The starting design is a 73-residue minibinder against a nucleotidyltransferase substrate binding protein, or possibly one domain of it, from an unclassified Endozoicomonas. It lays its second helix along a mostly helical face of the target. All structures and binding outcomes here are predicted by computation, and none has been measured.

Target sequence: MSEDIRWIQRFDNFQRSTKQMENIFEIMDRRPLSELERQGLIKAFEYNYELAWNVVKDFYEYQGVAGIMGSRDAFRQAFKRGLVSDGKVWMDMVEDRIKTVNTYHEEVAEEVLRHIIDHYFSALVGLRNTLLEWLKNHE

Starting binder: SPEEEELRRAIRRDRADIRDYRQRIATLQRELAAARAVGPGPAGILINVLEQHIAFAQGNLREVQAQLARRLQ

Structure prediction before any mutation:
Amino acid sequence: MSEDIRWIQRFDNFQRSTKQMENIFEIMDRRPLSELERQGLIKAFEYNYELAWNVVKDFYEYQGVAGIMGSRDAFRQAFKRGLVSDGKVWMDMVEDRIKTVNTYHEEVAEEVLRHIIDHYFSALVGLRNTLLEWLKNHE
Amino acid sequence: SPEEEELRRAIRRDRADIRDYRQRIATLQRELAAARAVGPGPAGILINVLEQHIAFAQGNLREVQAQLARRLQ
């Protein structure tokens, strides 16, 4: 029954994507990432980000919330309803995600990468953990 | 009517989303091709992520296309 619920199925993908990012961070703890591996981390963040807001949208739609449109709205709703804290980090993440869509500039990519490492991955892990706790408490 | 206008807005949103997903998928596919040309050793992380992201985006595109088809009935 719970396995057939769309947000739970998509949340499984989000968890796997988050683990993928954790594995990249484990590599980075042992040695510097190559330039291509740094690109891989940025792309992993983009995918994790896309899964995150889709999971949030599906989660709230399952609860009867209608009309969530796009990542900015999804994360705004998540903050408003208490699913995430620190709304500023999430809004900064939205802005930096826009930059990575349109950038061909190494300097912008490196700045966004620094923010992923310092702030955004921790926020995404926090969301994953909050949804895991929610699921555990509503079995 | 308000109901008809809401439907028209939903159709416009779905059509915009379809265009956006197609563009994003095309970009990801080009990036995947470039990563594959480098090889799975050096670009293994990048290839794996791009493959997953493309599959996810394609699934979302199918969902929006099905939703649009239902609205047009």
């Amino acid at each position: 029954m719970s396995e057939d619920i769309r947000w739970i199925q998509r949340f499984d993908n989000f968890q796997r994507s988050t683990k993928q990012m954790e594995n990249i961070f484990e590599i980075m703890d042992r040695r510097p990432l190559s330039e291509l591996e740094r690109q891989g981390l940025i792309k992993a963040f983009e995918y994790n980000y896309e899964l995150a807001w889709n999971v949030v949208k599906d989660f709230y739609e399952y609860q009867g919330v209608a009309g969530i449109m796009g990542s900015r709205d999804a994360f705004r709703q998540a903050f408003k309803r208490g699913l995430v804290s620190d709304g500023k980090v999430w809004m900064d993440m939205v802005e930096d995600r826009i930059k990575t869509v349109n950038t061909y500039h190494e300097e912008v990519a490196e700045e966004v990468l620094r923010h992923i490492i310092d702030h955004y991955f921790s926020a995404l892990v926090g969301l994953r953990n909050t949804l895991l706790e929610w699921l555990k408490n509503h079995e | 009517s308000p109901e008809e206008e809401e439907l028209r807005r939903a159709i416009r949103r779905d059509r915009a989303d379809i265009r956006d997903y197609r563009q994003r998928i095309a970009t990801l596919q080009r990036e995947l091709a470039a990563a594959r040309a480098v090889g799975p050793g050096p670009a293994g992380i990048l290839i794996n992520v791009l493959e997953q992201h493309i599959a996810f985006a394609q699934g979302n595109l199918r969902e929006v296309q099905a939703q649009l088809a239902r609205r047009l009935q």

On the binder's second helix, Ile45, Leu46, Val49 and Leu50 cover a patch around target Gly40 and Lys43, while Gln52, His53 and Phe56 gather around target Tyr47. Further along, binder Asn60 hydrogen-bonds to target Arg10, and Glu63 pairs with target Arg6 and Arg10. From the binder's first helix, Arg13 rests on target Met69, Arg24 forms a salt bridge with target Glu50, and Glu31 forms one with target Lys43. Substitutions are always in the binder, and each mutant is built on and compared with the current lead, initially this design.

The first mutant combines P42K and F56L. Loop residue Pro42 grazes target Leu36, while Phe56 lies against target Arg10, Tyr47, Glu50, Leu51 and Asn54. Predicted affinity goes down sharply. Lys42 still only grazes the target, Leu56 loses Arg10 and Asn54, and binder Arg24 ends up near the like-charged target Arg97. Leucine may be too small to replace the ring, though losing the proline could also unsettle the loop.

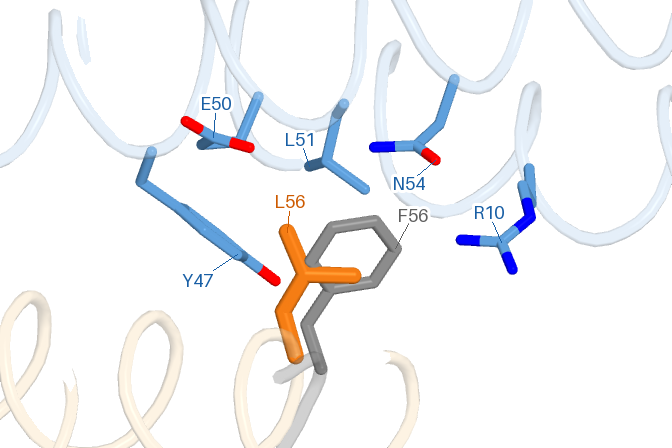
F56L beside target Arg10, Tyr47, Glu50, Leu51 and Asn54, with the old side chain gray, the new one orange and target residues blue. The close-ups each come from a single predicted structure, whose polar contacts are dashed; the description keeps to bonds found in a majority of the models.

A43Y and L46V change an alanine at the edge of target Leu36 and a leucine seated on target Gln39, Gly40 and Lys43. The mutant's engagement with the target likely fades a great deal. Tyr43 settles against Leu36, but Val46 only brushes Leu36 and Gly40. Glycine leaves a shallow hollow in a helix surface, and valine is probably too short to fill it.

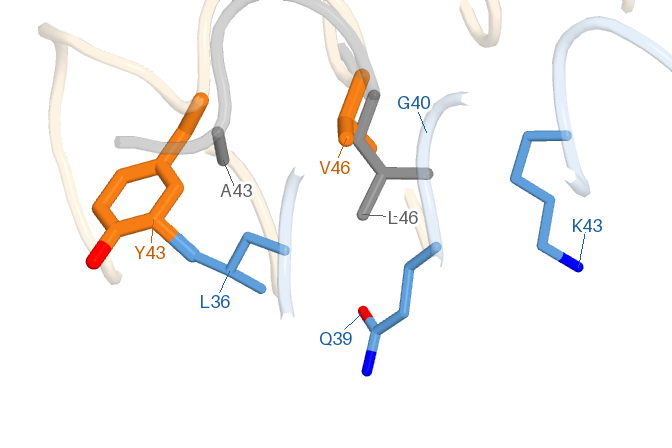
L46V and A43Y with target Leu36, Gln39, Gly40 and Lys43.

R13Y replaces the arginine on target Met69, and F56S replaces the ring spanning target Arg10 to Asn54. With both in place, the target is predicted to be engaged worse than by the current lead. Tyr13 finds no lasting partner and Ser56 keeps only target Tyr47, although binder Val49 picks up target Gln20. Lost packing at either site could be responsible.

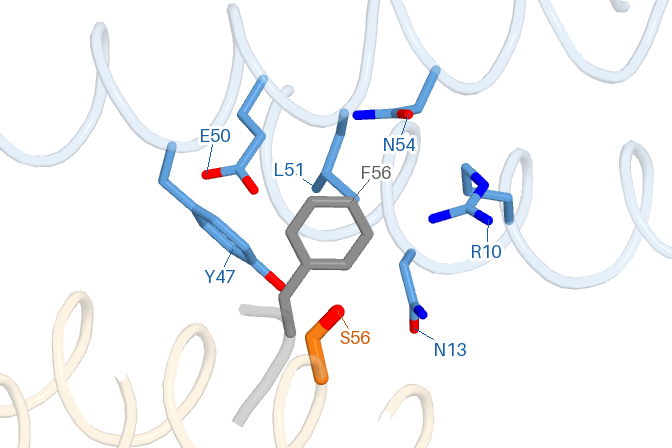
F56S with target Arg10, Asn13, Tyr47, Glu50, Leu51 and Asn54.

P42I and H53R alter the proline near target Leu36 and the histidine against target Tyr47. Predicted affinity drops steeply. The mutant cannot be placed reliably on the target, so no contacts explain the result. Arginine might be repelled by target Lys43 and Arg97, or the loop might need its proline.

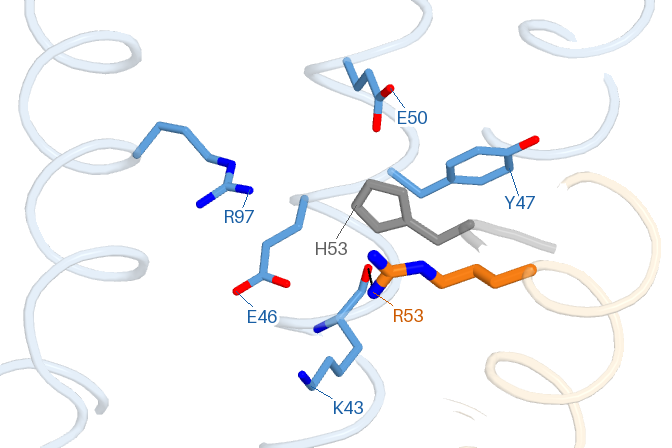
H53R with target Lys43, Glu46, Tyr47, Glu50 and Arg97.

Q52N and H53F change two neighbors that both lean on target Tyr47. Engagement likely intensifies, and this mutant becomes the current lead. Asn52 keeps Tyr47, while Phe53 spreads across target Lys43, Glu46, Tyr47 and Glu50. Binder Arg24 now lies near target Arg97. The larger, nonpolar ring plausibly helps by covering the tyrosine and the carbon stems of the charged side chains, though Q52N may share the credit.

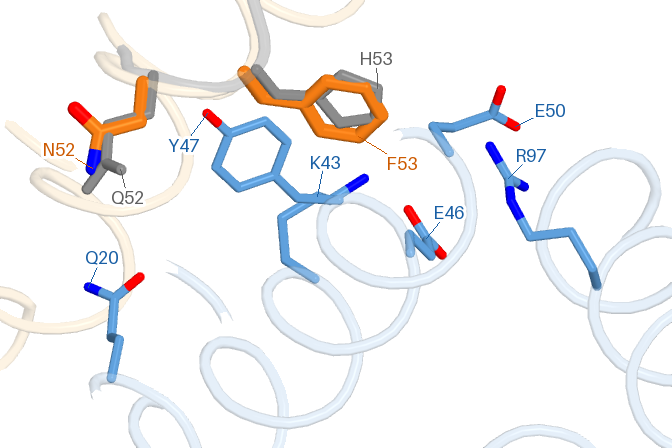
H53F and Q52N with target Gln20, Lys43, Glu46, Tyr47, Glu50 and Arg97.

Next come R24Q and N60E. In the current lead, Arg24 pairs with target Glu46 but sits close to the positive target Lys43 and Arg97, and Asn60 hydrogen-bonds to target Arg10. With this pair in place, the target is expected to be engaged about as well as before, so the lead stays. Gln24 just reaches Arg97, Glu60 forms a salt bridge with Arg10, and binder Val49 adds target Gln20. Giving up attraction and repulsion together may roughly cancel, and an exposed salt bridge often adds little.

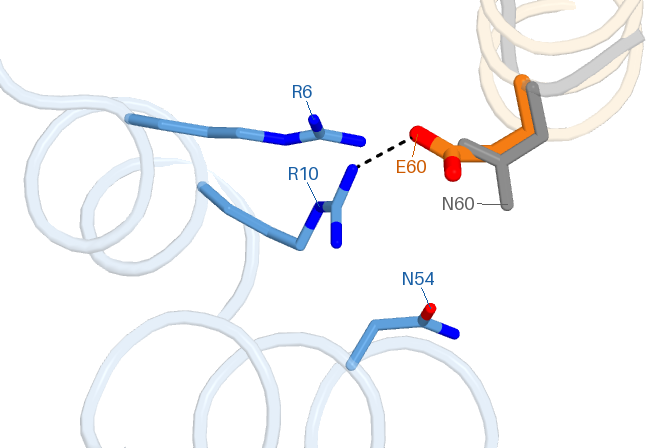
N60E with target Arg6, Arg10 and Asn54.

L28Y and L50A replace two leucines at target Lys43, the first in glancing contact and the second firmly against it. Predicted affinity falls a long way. Tyr28 skims target Lys43 and Glu46, Ala50 has no stable contact, and binder Phe53 comes away from target Lys43, Glu46 and Glu50. The leucines may support the neighboring ring as well as cover the lysine.

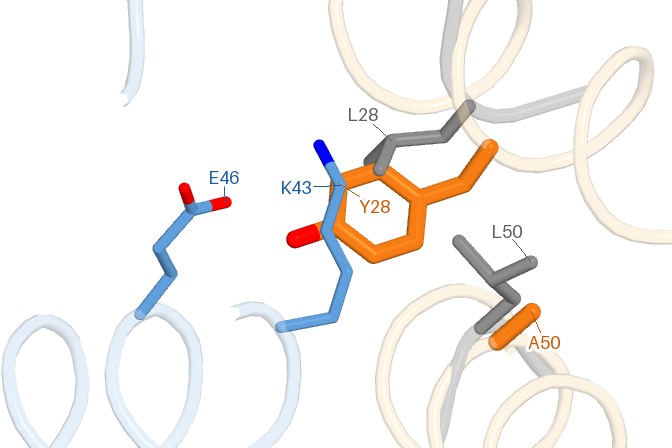
L28Y and L50A with target Lys43 and Glu46.

P42D and F53H change the proline bordering target Leu36 and the ring lying across target Lys43, Glu46, Tyr47 and Glu50. Engagement likely weakens greatly. Asp42 meets target Ser34 and Leu36 but brings its negative charge near target Glu37, and His53 retains only Tyr47. Binder Val49 gains target Gln20 and binder Arg24 leaves target Arg97, but the new repulsion and reduced ring coverage probably outweigh both.

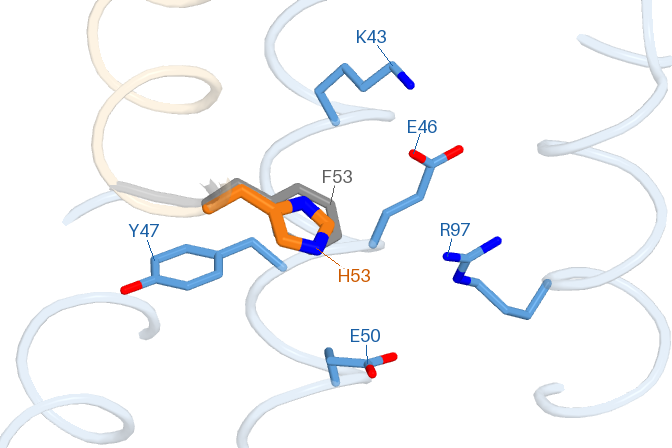
F53H with target Lys43, Glu46, Tyr47, Glu50 and Arg97.

L28V and A43R affect residues that only skim target Lys43 and Leu36, respectively. With these in place, the target is predicted to be engaged far worse than by the current lead. No dependable binding mode emerges, leaving the cause open. Valine suits helices less well than leucine and could disturb the binder's own fold.

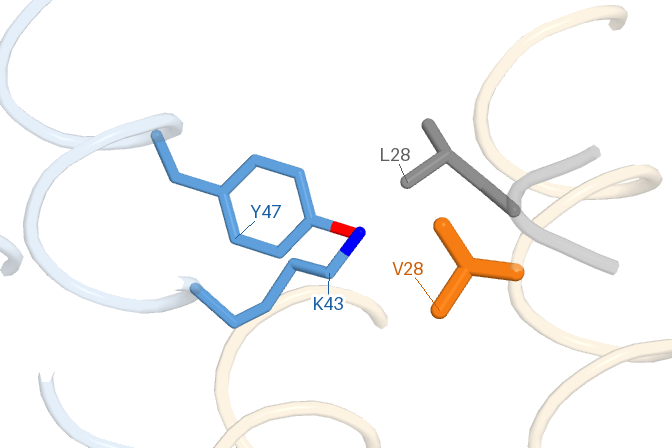
L28V with target Lys43 and Tyr47.

R24D removes the arginine among target Lys43, Glu46 and Arg97, while E63P removes a salt bridge to target Arg10. Predicted affinity goes down. Neither new residue keeps a regular contact. Aspartate may be too short to use the nearby positive charges, and proline is likely to distort the second helix.

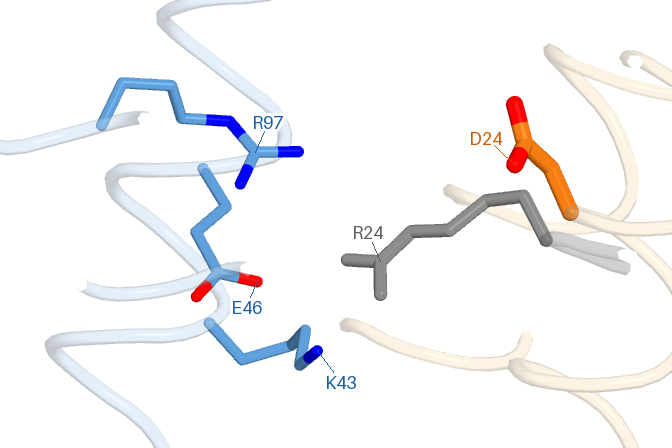
R24D with target Lys43, Glu46 and Arg97.

P42L and L50R replace the proline beside target Leu36 and the leucine on target Lys43. Engagement likely fades markedly. The prediction settles on no trustworthy arrangement, so contacts offer no explanation. A positive charge facing Lys43 is a reasonable suspect, as is the loss of the loop proline.

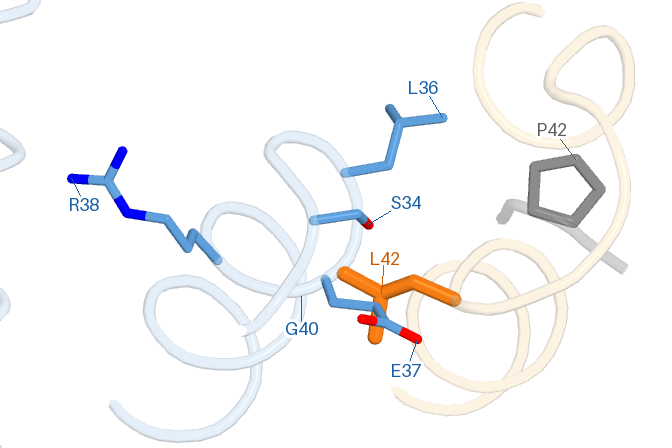
P42L, overlaid on the current lead's pose, with target Ser34, Leu36, Glu37, Arg38 and Gly40.

R24M changes the arginine that pairs with target Glu46 near target Lys43 and Arg97, and N52Q restores the original glutamine on target Tyr47. With both in place, the target is predicted to be engaged better, and this mutant takes over as the current lead. Met24 lightly touches target Glu50 and Arg97, Gln52 stays on Tyr47, and binder Asn60 gains a hydrogen bond to target Asn54. Methionine may suit this mixed-charge patch by offering length without charge. Neutral glutamine at 24 brought no gain alongside N60E, however, so charge removal may not be the whole reason, and N52Q may contribute.

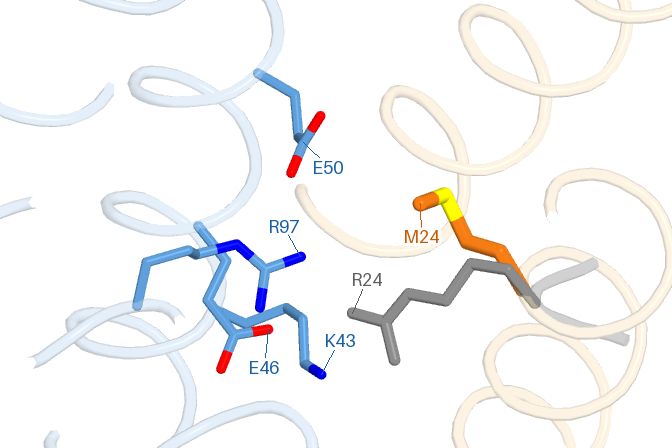
R24M with target Lys43, Glu46, Glu50 and Arg97.

R13L and I45L change the arginine on target Met69 and the isoleucine against target Ile24, Glu37 and Gly40. Predicted affinity stays about the same, and the lead is kept. Leu13 still rests on Met69, and Leu45 holds Ile24 and Gly40 while losing Glu37. Both sites appear to need mainly an aliphatic surface, which leucine supplies.

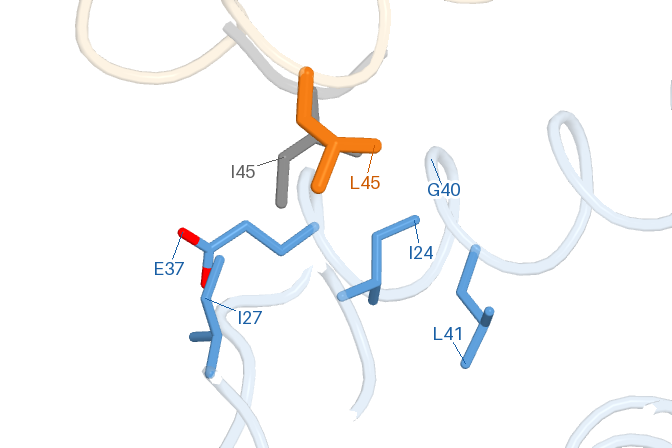
I45L with target Ile24, Ile27, Glu37, Gly40 and Leu41.

V49I enlarges the valine on target Gln20, Lys43 and Ala44, and F53H changes the ring over target Lys43, Glu46, Tyr47 and Glu50. Engagement likely fades. Ile49 keeps the same partners and binder Gln52 gains a hydrogen bond to Gln20, but His53 covers only Glu46 and Tyr47. The smaller footprint at 53 is the likelier cause.

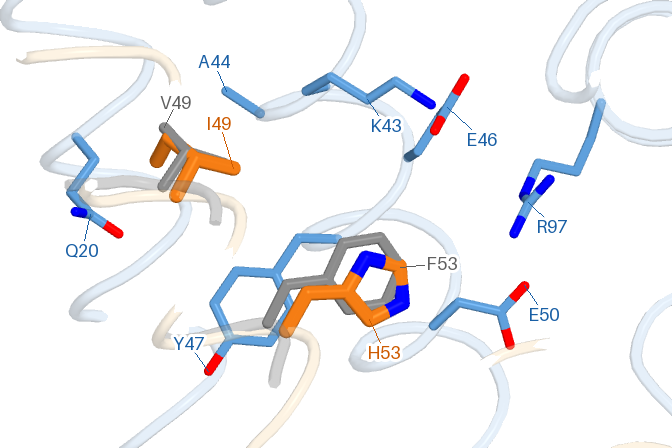
V49I and F53H with target Gln20, Lys43, Ala44, Glu46, Tyr47, Glu50 and Arg97.

E31V removes the salt bridge to target Lys43, and I45D replaces the isoleucine on target Ile24, Glu37 and Gly40. With these in place, the target is expected to be engaged much worse than by the current lead. The modelled complex is too uncertain to yield contacts. Aspartate would put a charge against nonpolar Ile24 and beside acidic Glu37, which could compound the loss of the salt bridge.

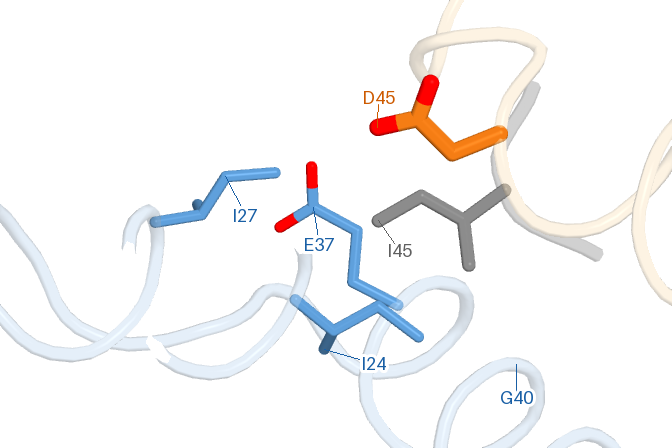
I45D, overlaid on the current lead's pose, with target Ile24, Ile27, Glu37 and Gly40.

E31V is then paired with L50K, changing both the glutamate that pairs with target Lys43 and a leucine that lies against it. Predicted affinity goes down heavily. Again there is no reliable placement from which to read contacts. The target lysine would lose its countercharge and gain a positive neighbor, and either change could be costly.

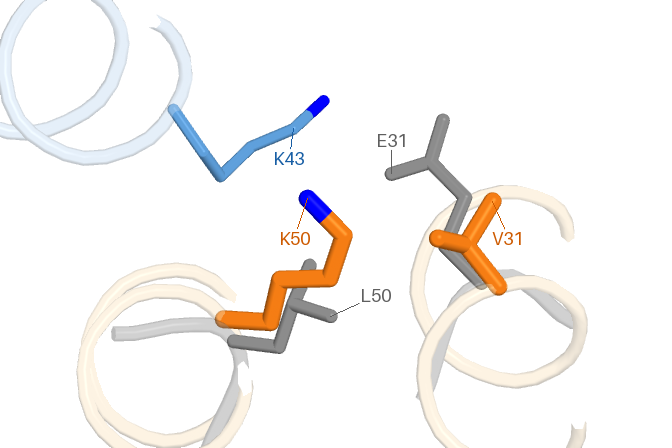
L50K and E31V, overlaid on the current lead's pose, with target Lys43.

M24K and F53H replace the methionine skirting target Glu50 and Arg97 and the ring across target Lys43, Glu46, Tyr47 and Glu50. Engagement likely declines sharply. Lys24 forms a salt bridge with Glu50 but sits near Arg97, while His53 hydrogen-bonds to Glu50 and packs only against Tyr47. Binder Phe56 regains target Arg10, and binder Asn60 loses target Asn54. The new polar bonds apparently cannot offset reduced packing and renewed repulsion.

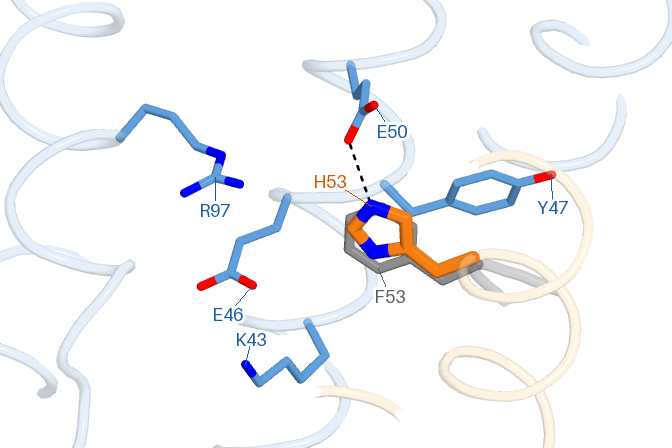
F53H with target Lys43, Glu46, Tyr47, Glu50 and Arg97.

The best design overall is the lead produced by R24M and N52Q. Because position 52 has returned to glutamine, it differs from the start only by R24M and H53F. It is predicted to bind far better than the start, with a confidently modelled interface.

Final binder: SPEEEELRRAIRRDRADIRDYRQMIATLQRELAAARAVGPGPAGILINVLEQFIAFAQGNLREVQAQLARRLQ

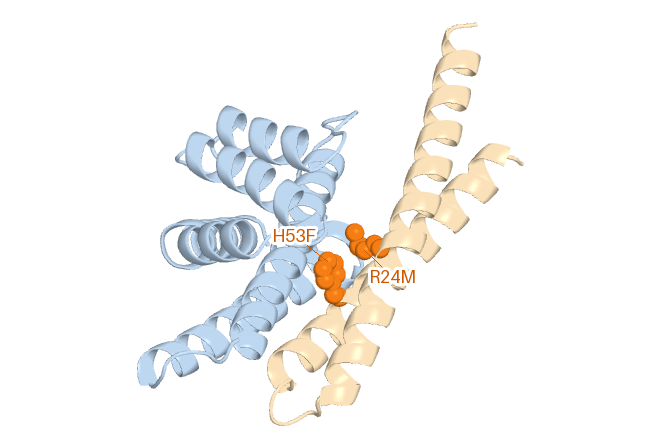
The whole final complex, with the target pale blue, the binder pale orange and side chains that differ from the start as orange spheres.

For this target, the predictions favor a continuous nonpolar strip along the binder's second helix. Binder Phe53 and Phe56 supply broad rings around target Tyr47 and Glu50, and every mutant that shrinks either ring is predicted to bind worse. Isoleucine or leucine at binder position 45, with Leu46, Val49 and Leu50, covers target Ile24, Gly40, Lys43 and Ala44. At the margins, the predictions favor binder Glu31 opposite target Lys43, an uncharged methionine at 24, and hydrogen-bonding or acidic residues at 60 and 63 facing target Arg10. Position 13 accepts arginine or leucine against target Met69.

The predictions disfavor charges at binder positions 45, 50 and 53, shorter side chains at 46 and 50, and proline within the second helix. They also favor keeping Pro42, Ala43 and Leu28, although these touch the target only lightly. Since substitutions always come in pairs, these preferences are inferences from the overall pattern, which points to nonpolar coverage as more valuable here than additional salt bridges.